# A minibinder against a Chloroflexota nucleotidyltransferase domain

The target is a nucleotidyltransferase domain-containing protein from Chloroflexota, and the sequence used may represent just one domain of it.

Target sequence: MSRTVTMSDASRVAYWQQRQVEVKKRNQGLAKQARQDARQIAAFLAKHYGVQKVVLFGSLATGPFTADSDIDLAVAGLPVADFFQAYGELMALSDFIIDLKPLEKVDPHFYQRVMTQGEVIYEAIHSG

The starting design was an 89-residue minibinder: MRRRRRRRRRRREQLREIEELIEIARRRPNRGLLERLSELLQELYWDVLRDESSDDDDGDDDRELLRKLRQVIVEYFKLKREYERRERR

The site on the target spans a largely hydrophobic helical face from Phe83 to Ala92, a strand from Ile98 to Pro102, and neighbouring loops and helical turns. Initially, the binder's second helix lay against the target's Phe84 and reached toward Lys101, while its third helix met Phe84, Met91, Ile97 and Asp99.

Nothing was measured in the lab: all structures were predicted, and each effect was judged by the prediction model's score for the interface. Each round mutated the current lead and was compared with it.

## The third helix and the interface margins

Round 1 tested R67K/Y76F and left predicted binding unchanged. The binder's Arg67 had only grazed the target's Asp68, Asp70 and Ile97, and its Tyr76 had just brushed Phe84. Neither replacement kept a steady contact, suggesting that these light touches contributed little. The starting design remained the current lead.

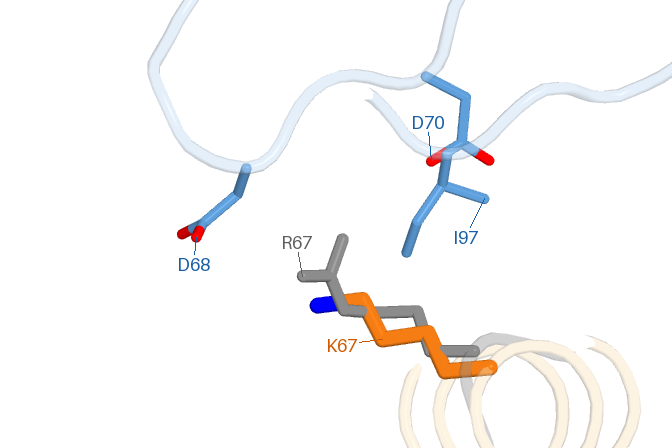
R67K beside the target's Asp68, Asp70 and Ile97, with the old side chain in gray, the new one in orange and target residues in blue. Dashes in these pictures mark polar contacts in a single prediction; a bond that most other predictions lack is treated as absent in the text.

With R67H in round 2, the predicted effect was neutral. The binder's His67 formed a hydrogen bond to the target's Asp70, but one such bond at the margin may do little better than the water it replaces. The mutation was not kept.

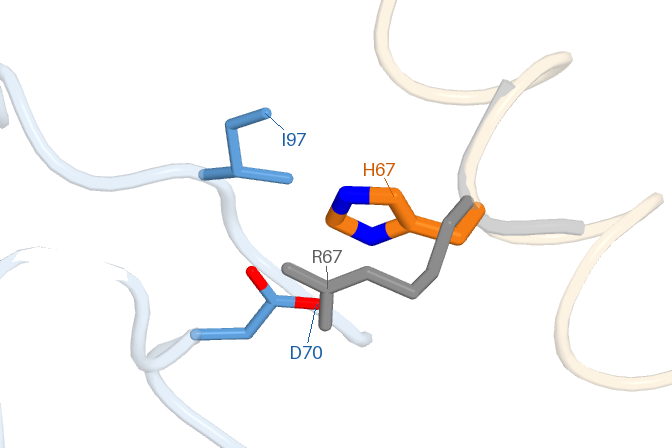
R67H with the target's Asp70 and Ile97.

Round 3 introduced D55Q, which gave neither a predicted gain nor a loss and was set aside. The binder's Asp55, in the loop between the two helices, had no steady partner, and glutamine only skimmed the target's Asp107 and His109.

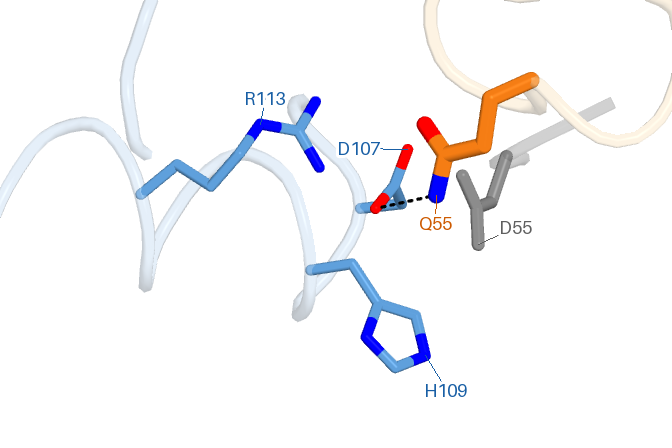
D55Q near the target's Asp107, His109 and Arg113.

In round 4, R70E caused a large predicted loss and was rejected. Arg70, on the binder's third helix, had rested against the target's Ile97 and Asp99. The variant could not be placed with confidence, so its contacts are unknown. A likely explanation is that arginine offers a long stem for the isoleucine and a positive tip for this acidic region, whereas glutamate is shorter and would be repelled.

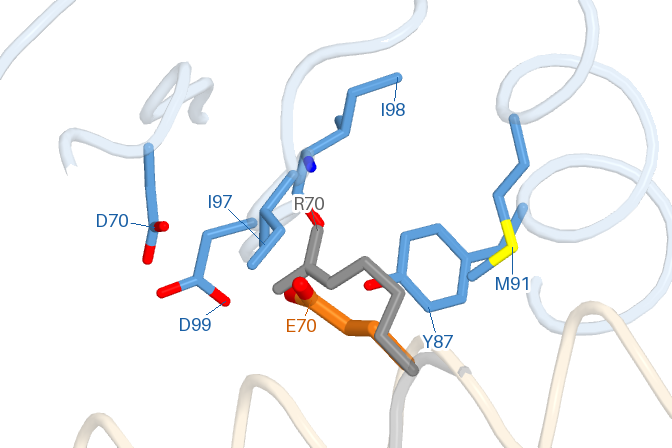
R70E among the target's Asp70, Tyr87, Met91, Ile97 and Asp99.

Round 5 combined R67F/R70W, and the predicted effect was negative. Again no reliable pose emerged, and the pair was dropped. Two aromatic rings had replaced two positive charges facing the target's aspartates. Round 4 makes the loss of the binder's Arg70 the likelier cause, although the mutations were not separated.

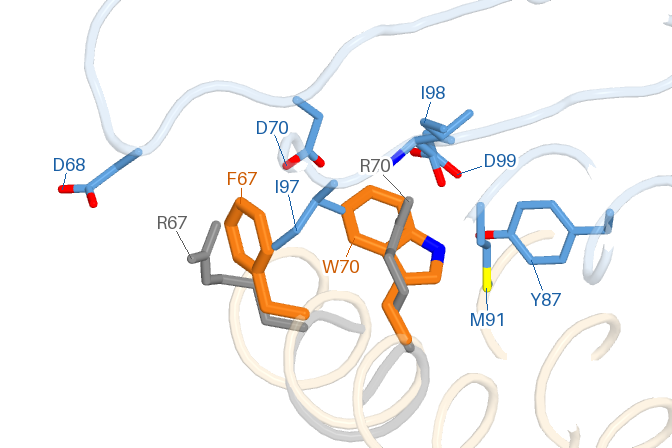
R67F/R70W with the target's Asp68, Asp70, Tyr87, Ile97 and Asp99.

R67N, in round 6, scored about level with the current lead and was not adopted. Asparagine made only glancing contact with the target's Asp70. Binder position 67 had now tolerated three different polar replacements, so its positive charge appeared dispensable.

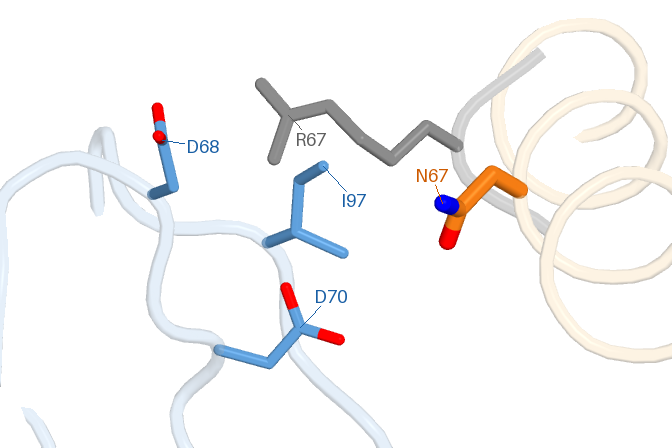
R67N near the target's Asp68, Asp70 and Ile97.

## The second helix and the loop beyond it

Round 7 paired Q42W/R67Y, and predicted binding was sharply reduced. Gln42, on the binder's second helix, had lain against the target's Phe84, while Arg67 was peripheral. The discarded variant had no trustworthy pose. Tryptophan may have been too bulky beside Phe84, but an aromatic at position 67 was never tested alone and could share the blame.

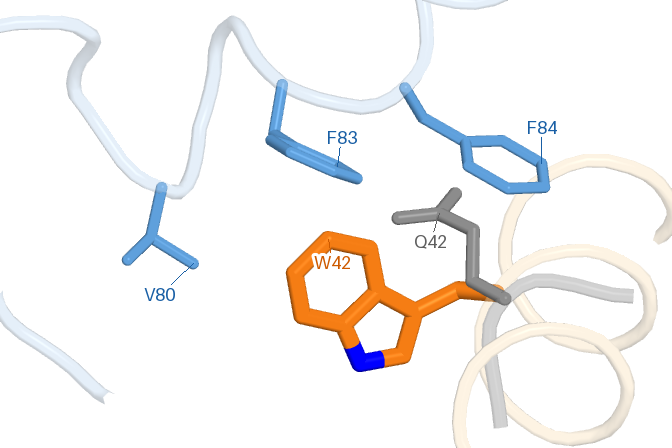
Q42W beside the target's Val80, Phe83 and Phe84.

For S54G in round 8, predicted binding was unchanged. This binder loop position swapped a faint contact with the target's Asp107 for an equally faint one with Arg113. The serine side chain seemed to add little, and the current lead stood.

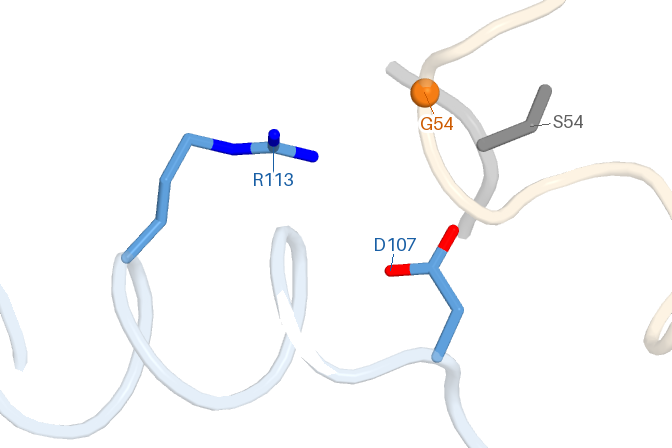
S54G with the target's Asp107 and Arg113.

Round 9 tried L49I, with no clear predicted effect. The binder's Leu49 had leaned on the target's Lys101, whereas isoleucine, which branches closer to the backbone, only brushed Leu100, Lys101 and Pro102. Elsewhere, the binder's Phe77 picked up a contact with the target's Gln85. The mutation was not retained.

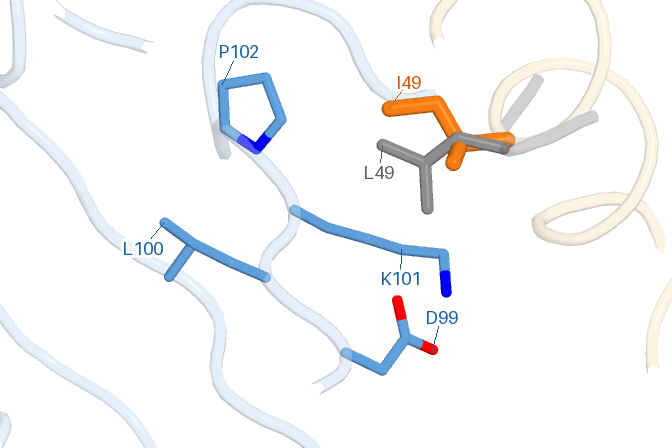
L49I facing the target's Asp99, Leu100, Lys101 and Pro102.

The E52Q/L66V variant of round 10 was equivalent by the score and was also left behind. The salt bridge from the binder's Glu52 to the target's Lys101 became a hydrogen bond from glutamine, suggesting that a neutral polar partner sufficed. On the third helix, neither Leu66 nor Val66 engaged the target steadily.

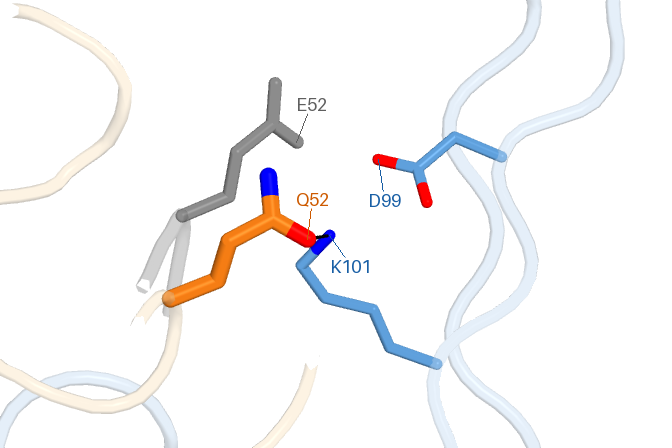
E52Q beside the target's Asp99 and Lys101.

## The target's helical face and adjoining strand

Round 11 made K80E, a predicted loss that was not kept. Lys80, on the binder's third helix, had formed a hydrogen bond with the target's Gln85, and the variant's placement was uncertain. Glutamine can bond to either residue, so that contact alone does not explain the result. The charge reversal may have been unfavorable near the target's Glu89.

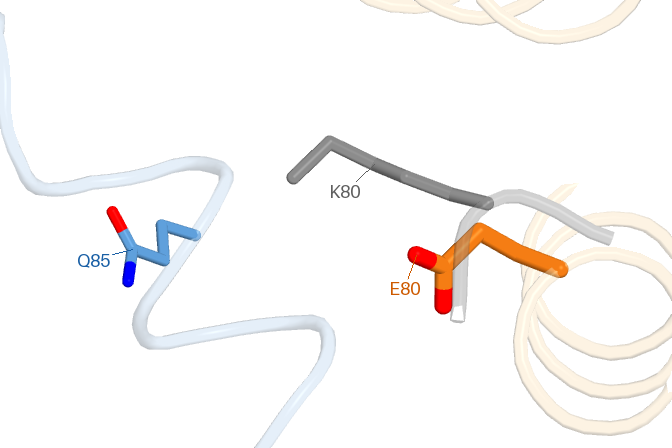
K80E with the target's Gln85.

In round 12, L49M/L66Y improved predicted binding and became the current lead. The binder's flexible Met49 settled against the target's Pro102, where leucine had contacted Lys101. Tyr66 reached the target from a previously idle position, lying against Asp99 and hydrogen bonding to both Asp99 and Lys101. Tyrosine's length and hydroxyl plausibly suit this charged strand, but the gain belongs to the pair.

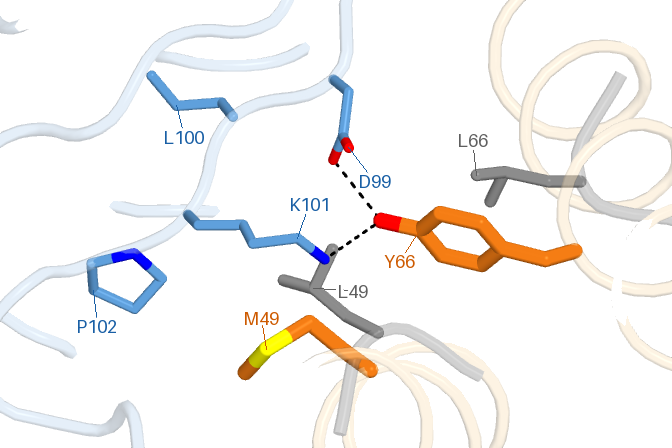
L49M/L66Y along the target's Asp99, Leu100, Lys101 and Pro102.

Round 13 brought Q42M/Y76M, which was inferior by the score and was discarded. The binder's Met42 kept glutamine's contact with the target's Phe84 and added Val80, while Met76 lost tyrosine's light touch on Phe84. These contacts do not readily account for the decline.

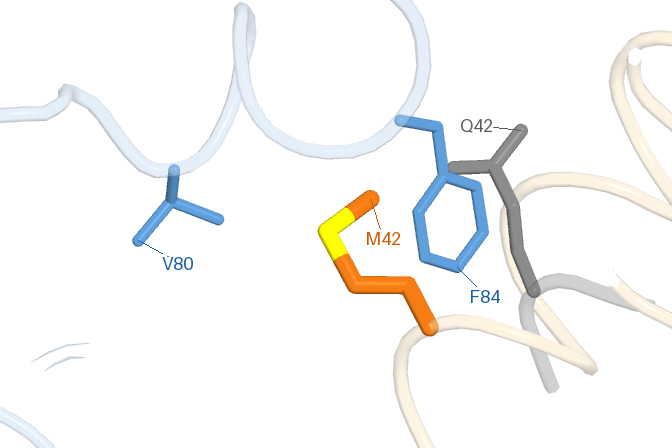
Q42M with the target's Val80 and Phe84.

S38F, in round 14, produced a predicted gain and was carried forward. Ser38, on the binder's second helix, had scarcely reached the target's Phe84, but phenylalanine packed against both Phe84 and Gln85. Here a single mutation was responsible, probably because the larger ring covered hydrophobic surface that serine had left exposed.

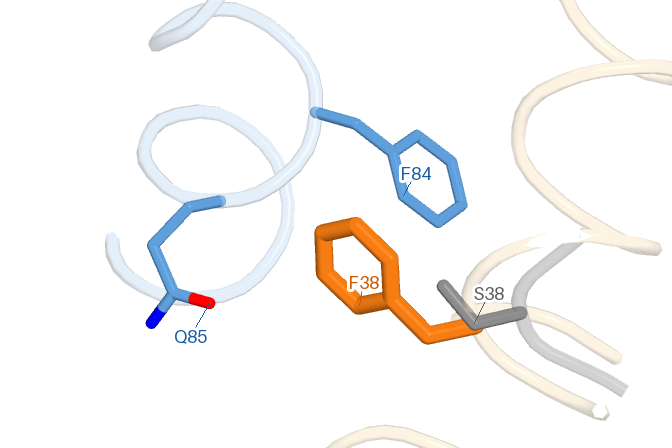
S38F beside the target's Phe84 and Gln85.

Round 15 tested V74K, and the predicted effect was positive, so it joined the current lead. Like valine, the binder's Lys74 packed against the target's Met91, but it also formed hydrogen bonds to the backbone of Ser94 and Phe96. Its hydrocarbon stem apparently did valine's job while its amino group reached carbonyls in the loop after the target's helix. Meanwhile, the binder's Tyr66 lost its contacts with Asp99, and Glu52 regained its Lys101 salt bridge while moving near the like-charged Asp99.

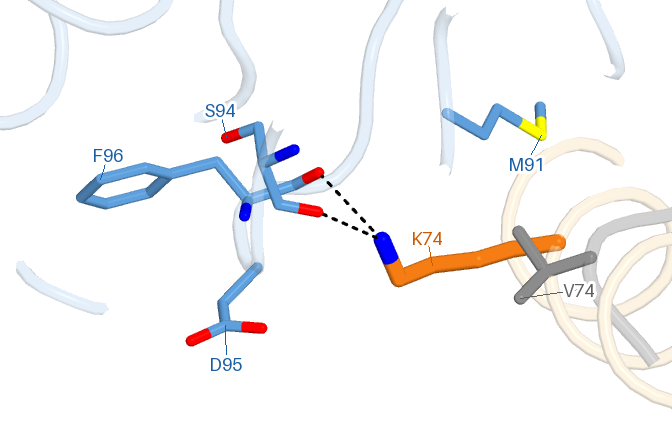
V74K with the target's Met91, Ser94, Asp95 and Phe96.

With F38L/M49N in round 16, predicted binding was greatly reduced, and the pair was rejected. The binder's Leu38 still met the target's Phe84 but no longer Gln85. Asn49 replaced methionine's packing on Lys101 and Pro102 with a hydrogen bond to Lys101. The binder's Leu41 also lost contact with Phe84, and its Arg67 with Ile97. Thinner nonpolar packing at several places probably outweighed the new bond, though neither mutation was isolated.

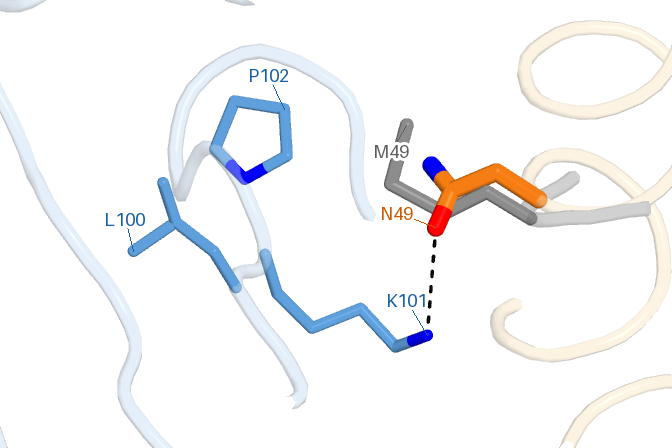
M49N facing the target's Leu100, Lys101 and Pro102.

## The target's surface from Lys101 to Phe110

Round 17 introduced Y45H/S53L, which was superior by the score and became the current lead. The binder's His45 preserved tyrosine's packing on the target's Phe83, Phe84 and Tyr87 but gave up its hydrogen bond to the Leu100 backbone. At the end of the second helix, Ser53 had touched the target's Val106 and Phe110. Leu53 instead nestled among Lys101, Pro102, Lys105 and Val106, and formed a backbone-to-backbone hydrogen bond with Asp107.

Other binder residues shifted too. Asp55 met the target's Phe110, Tyr66 recovered its Asp99 contacts, Glu52 moved away from Asp99, and Trp46 lost contact with Phe83 and Pro102. Leucine's fit against proline, valine and two lysine stems is an attractive explanation, but His45 may also have contributed.

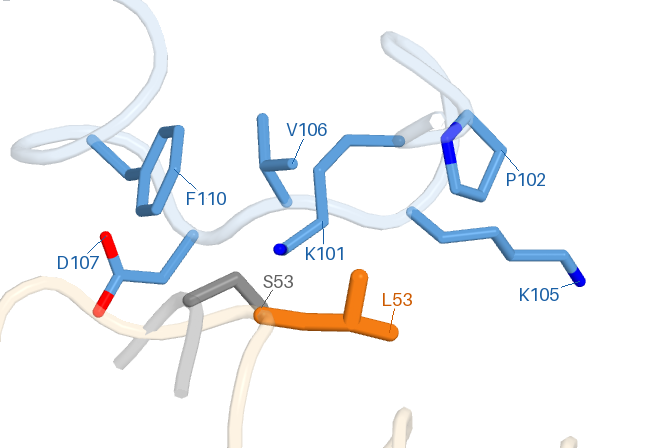
S53L among the target's Lys101, Pro102, Lys105, Val106, Asp107 and Phe110.

In round 18, R36F/L53T gave a predicted loss and was dropped. Binder position 36 had no steady target contact with either side chain. The smaller Thr53 touched only the target's Lys101 and Phe110, without the backbone bond to Asp107, and the binder's Asp55 left Phe110. Contacts gained by the binder's Trp46, Glu52 and Arg67 apparently did not compensate. This points to position 53, although R36F could have affected the binder's own fold.

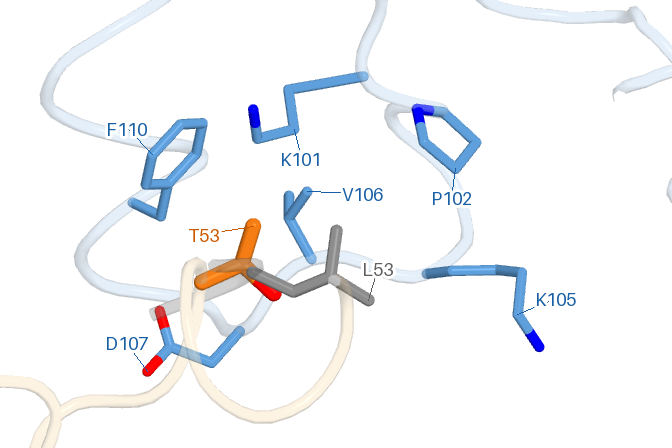
L53T with the target's Lys101, Pro102, Lys105, Val106, Asp107 and Phe110.

Round 19 tested L53Y/Y66F, which reduced predicted binding and was not kept. The binder's Tyr53 retained the target's Lys101, Lys105 and Val106 but lost Pro102 and the Asp107 backbone bond, and Asp55 again parted from Phe110. Phe66, lacking a hydroxyl, disengaged from the target's Asp99. The binder's Glu52 and Arg70 gained salt bridges to Lys101 and Asp99, respectively, though Glu52 also drew close to Asp99. Either a poorly fitting ring or the missing hydroxyl could explain the loss.

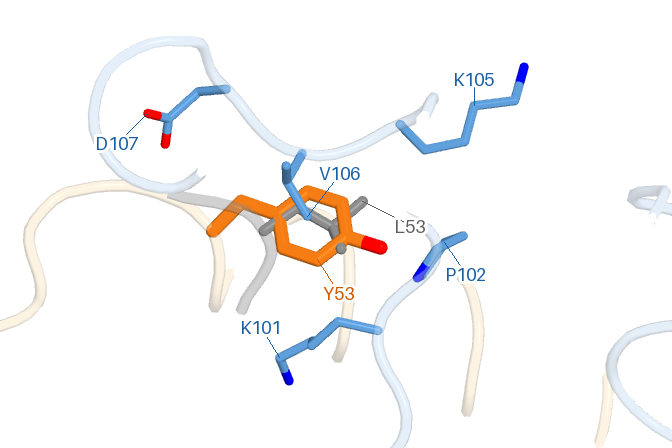
L53Y beside the target's Lys101, Pro102, Lys105, Val106 and Asp107.

## What this target wants from a binder

The best design came from round 17 and carried S38F/Y45H/L49M/S53L/L66Y/V74K. It was far superior to the start by the score, and its interface was predicted with confidence.

Final sequence: MRRRRRRRRRRREQLREIEELIEIARRRPNRGLLERLFELLQELHWDVMRDELSDDDDGDDDRELYRKLRQVIKEYFKLKREYERRERR

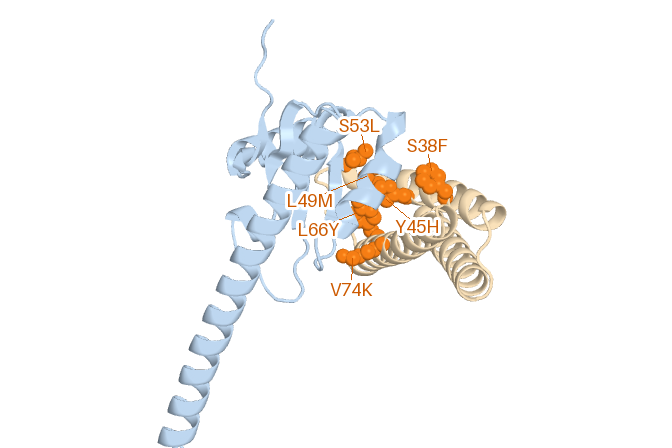
The whole final complex, with the target in pale blue, the binder in pale orange and side chains that differ from the start as orange spheres.

The predictions favor broad coverage of the target's helical face. Its Phe84 was surrounded by the binder's Phe38, Leu41, Gln42, His45, Ile73 and Phe77. An aromatic ring suited position 38, and either tyrosine or histidine packed at 45. Around the target's Pro102, the predictions favor medium-sized nonpolar side chains, with methionine at binder position 49 and leucine at 53, although both arrived in paired mutations.

Along the target's strand and the loop before it, the favored side chains combine packing with a polar tip. The binder's Arg70 lay on Tyr87, Ile97 and Asp99 and formed a salt bridge with the target's Asp70. Its Tyr66 bonded to Asp99, and its Lys74 crossed Met91 to reach the loop backbone. Binder positions 52, 54, 55 and 67 tolerated small or polar substitutions when tested.

The predictions argue most directly against glutamate at binder positions 70 and 80. With less certainty, because the evidence came from pairs, they also disfavor replacing Gln42 with tryptophan or methionine, shrinking Phe38, placing asparagine at 49, using threonine or tyrosine at 53, removing the Tyr66 hydroxyl, and putting aromatics at 67 or 70.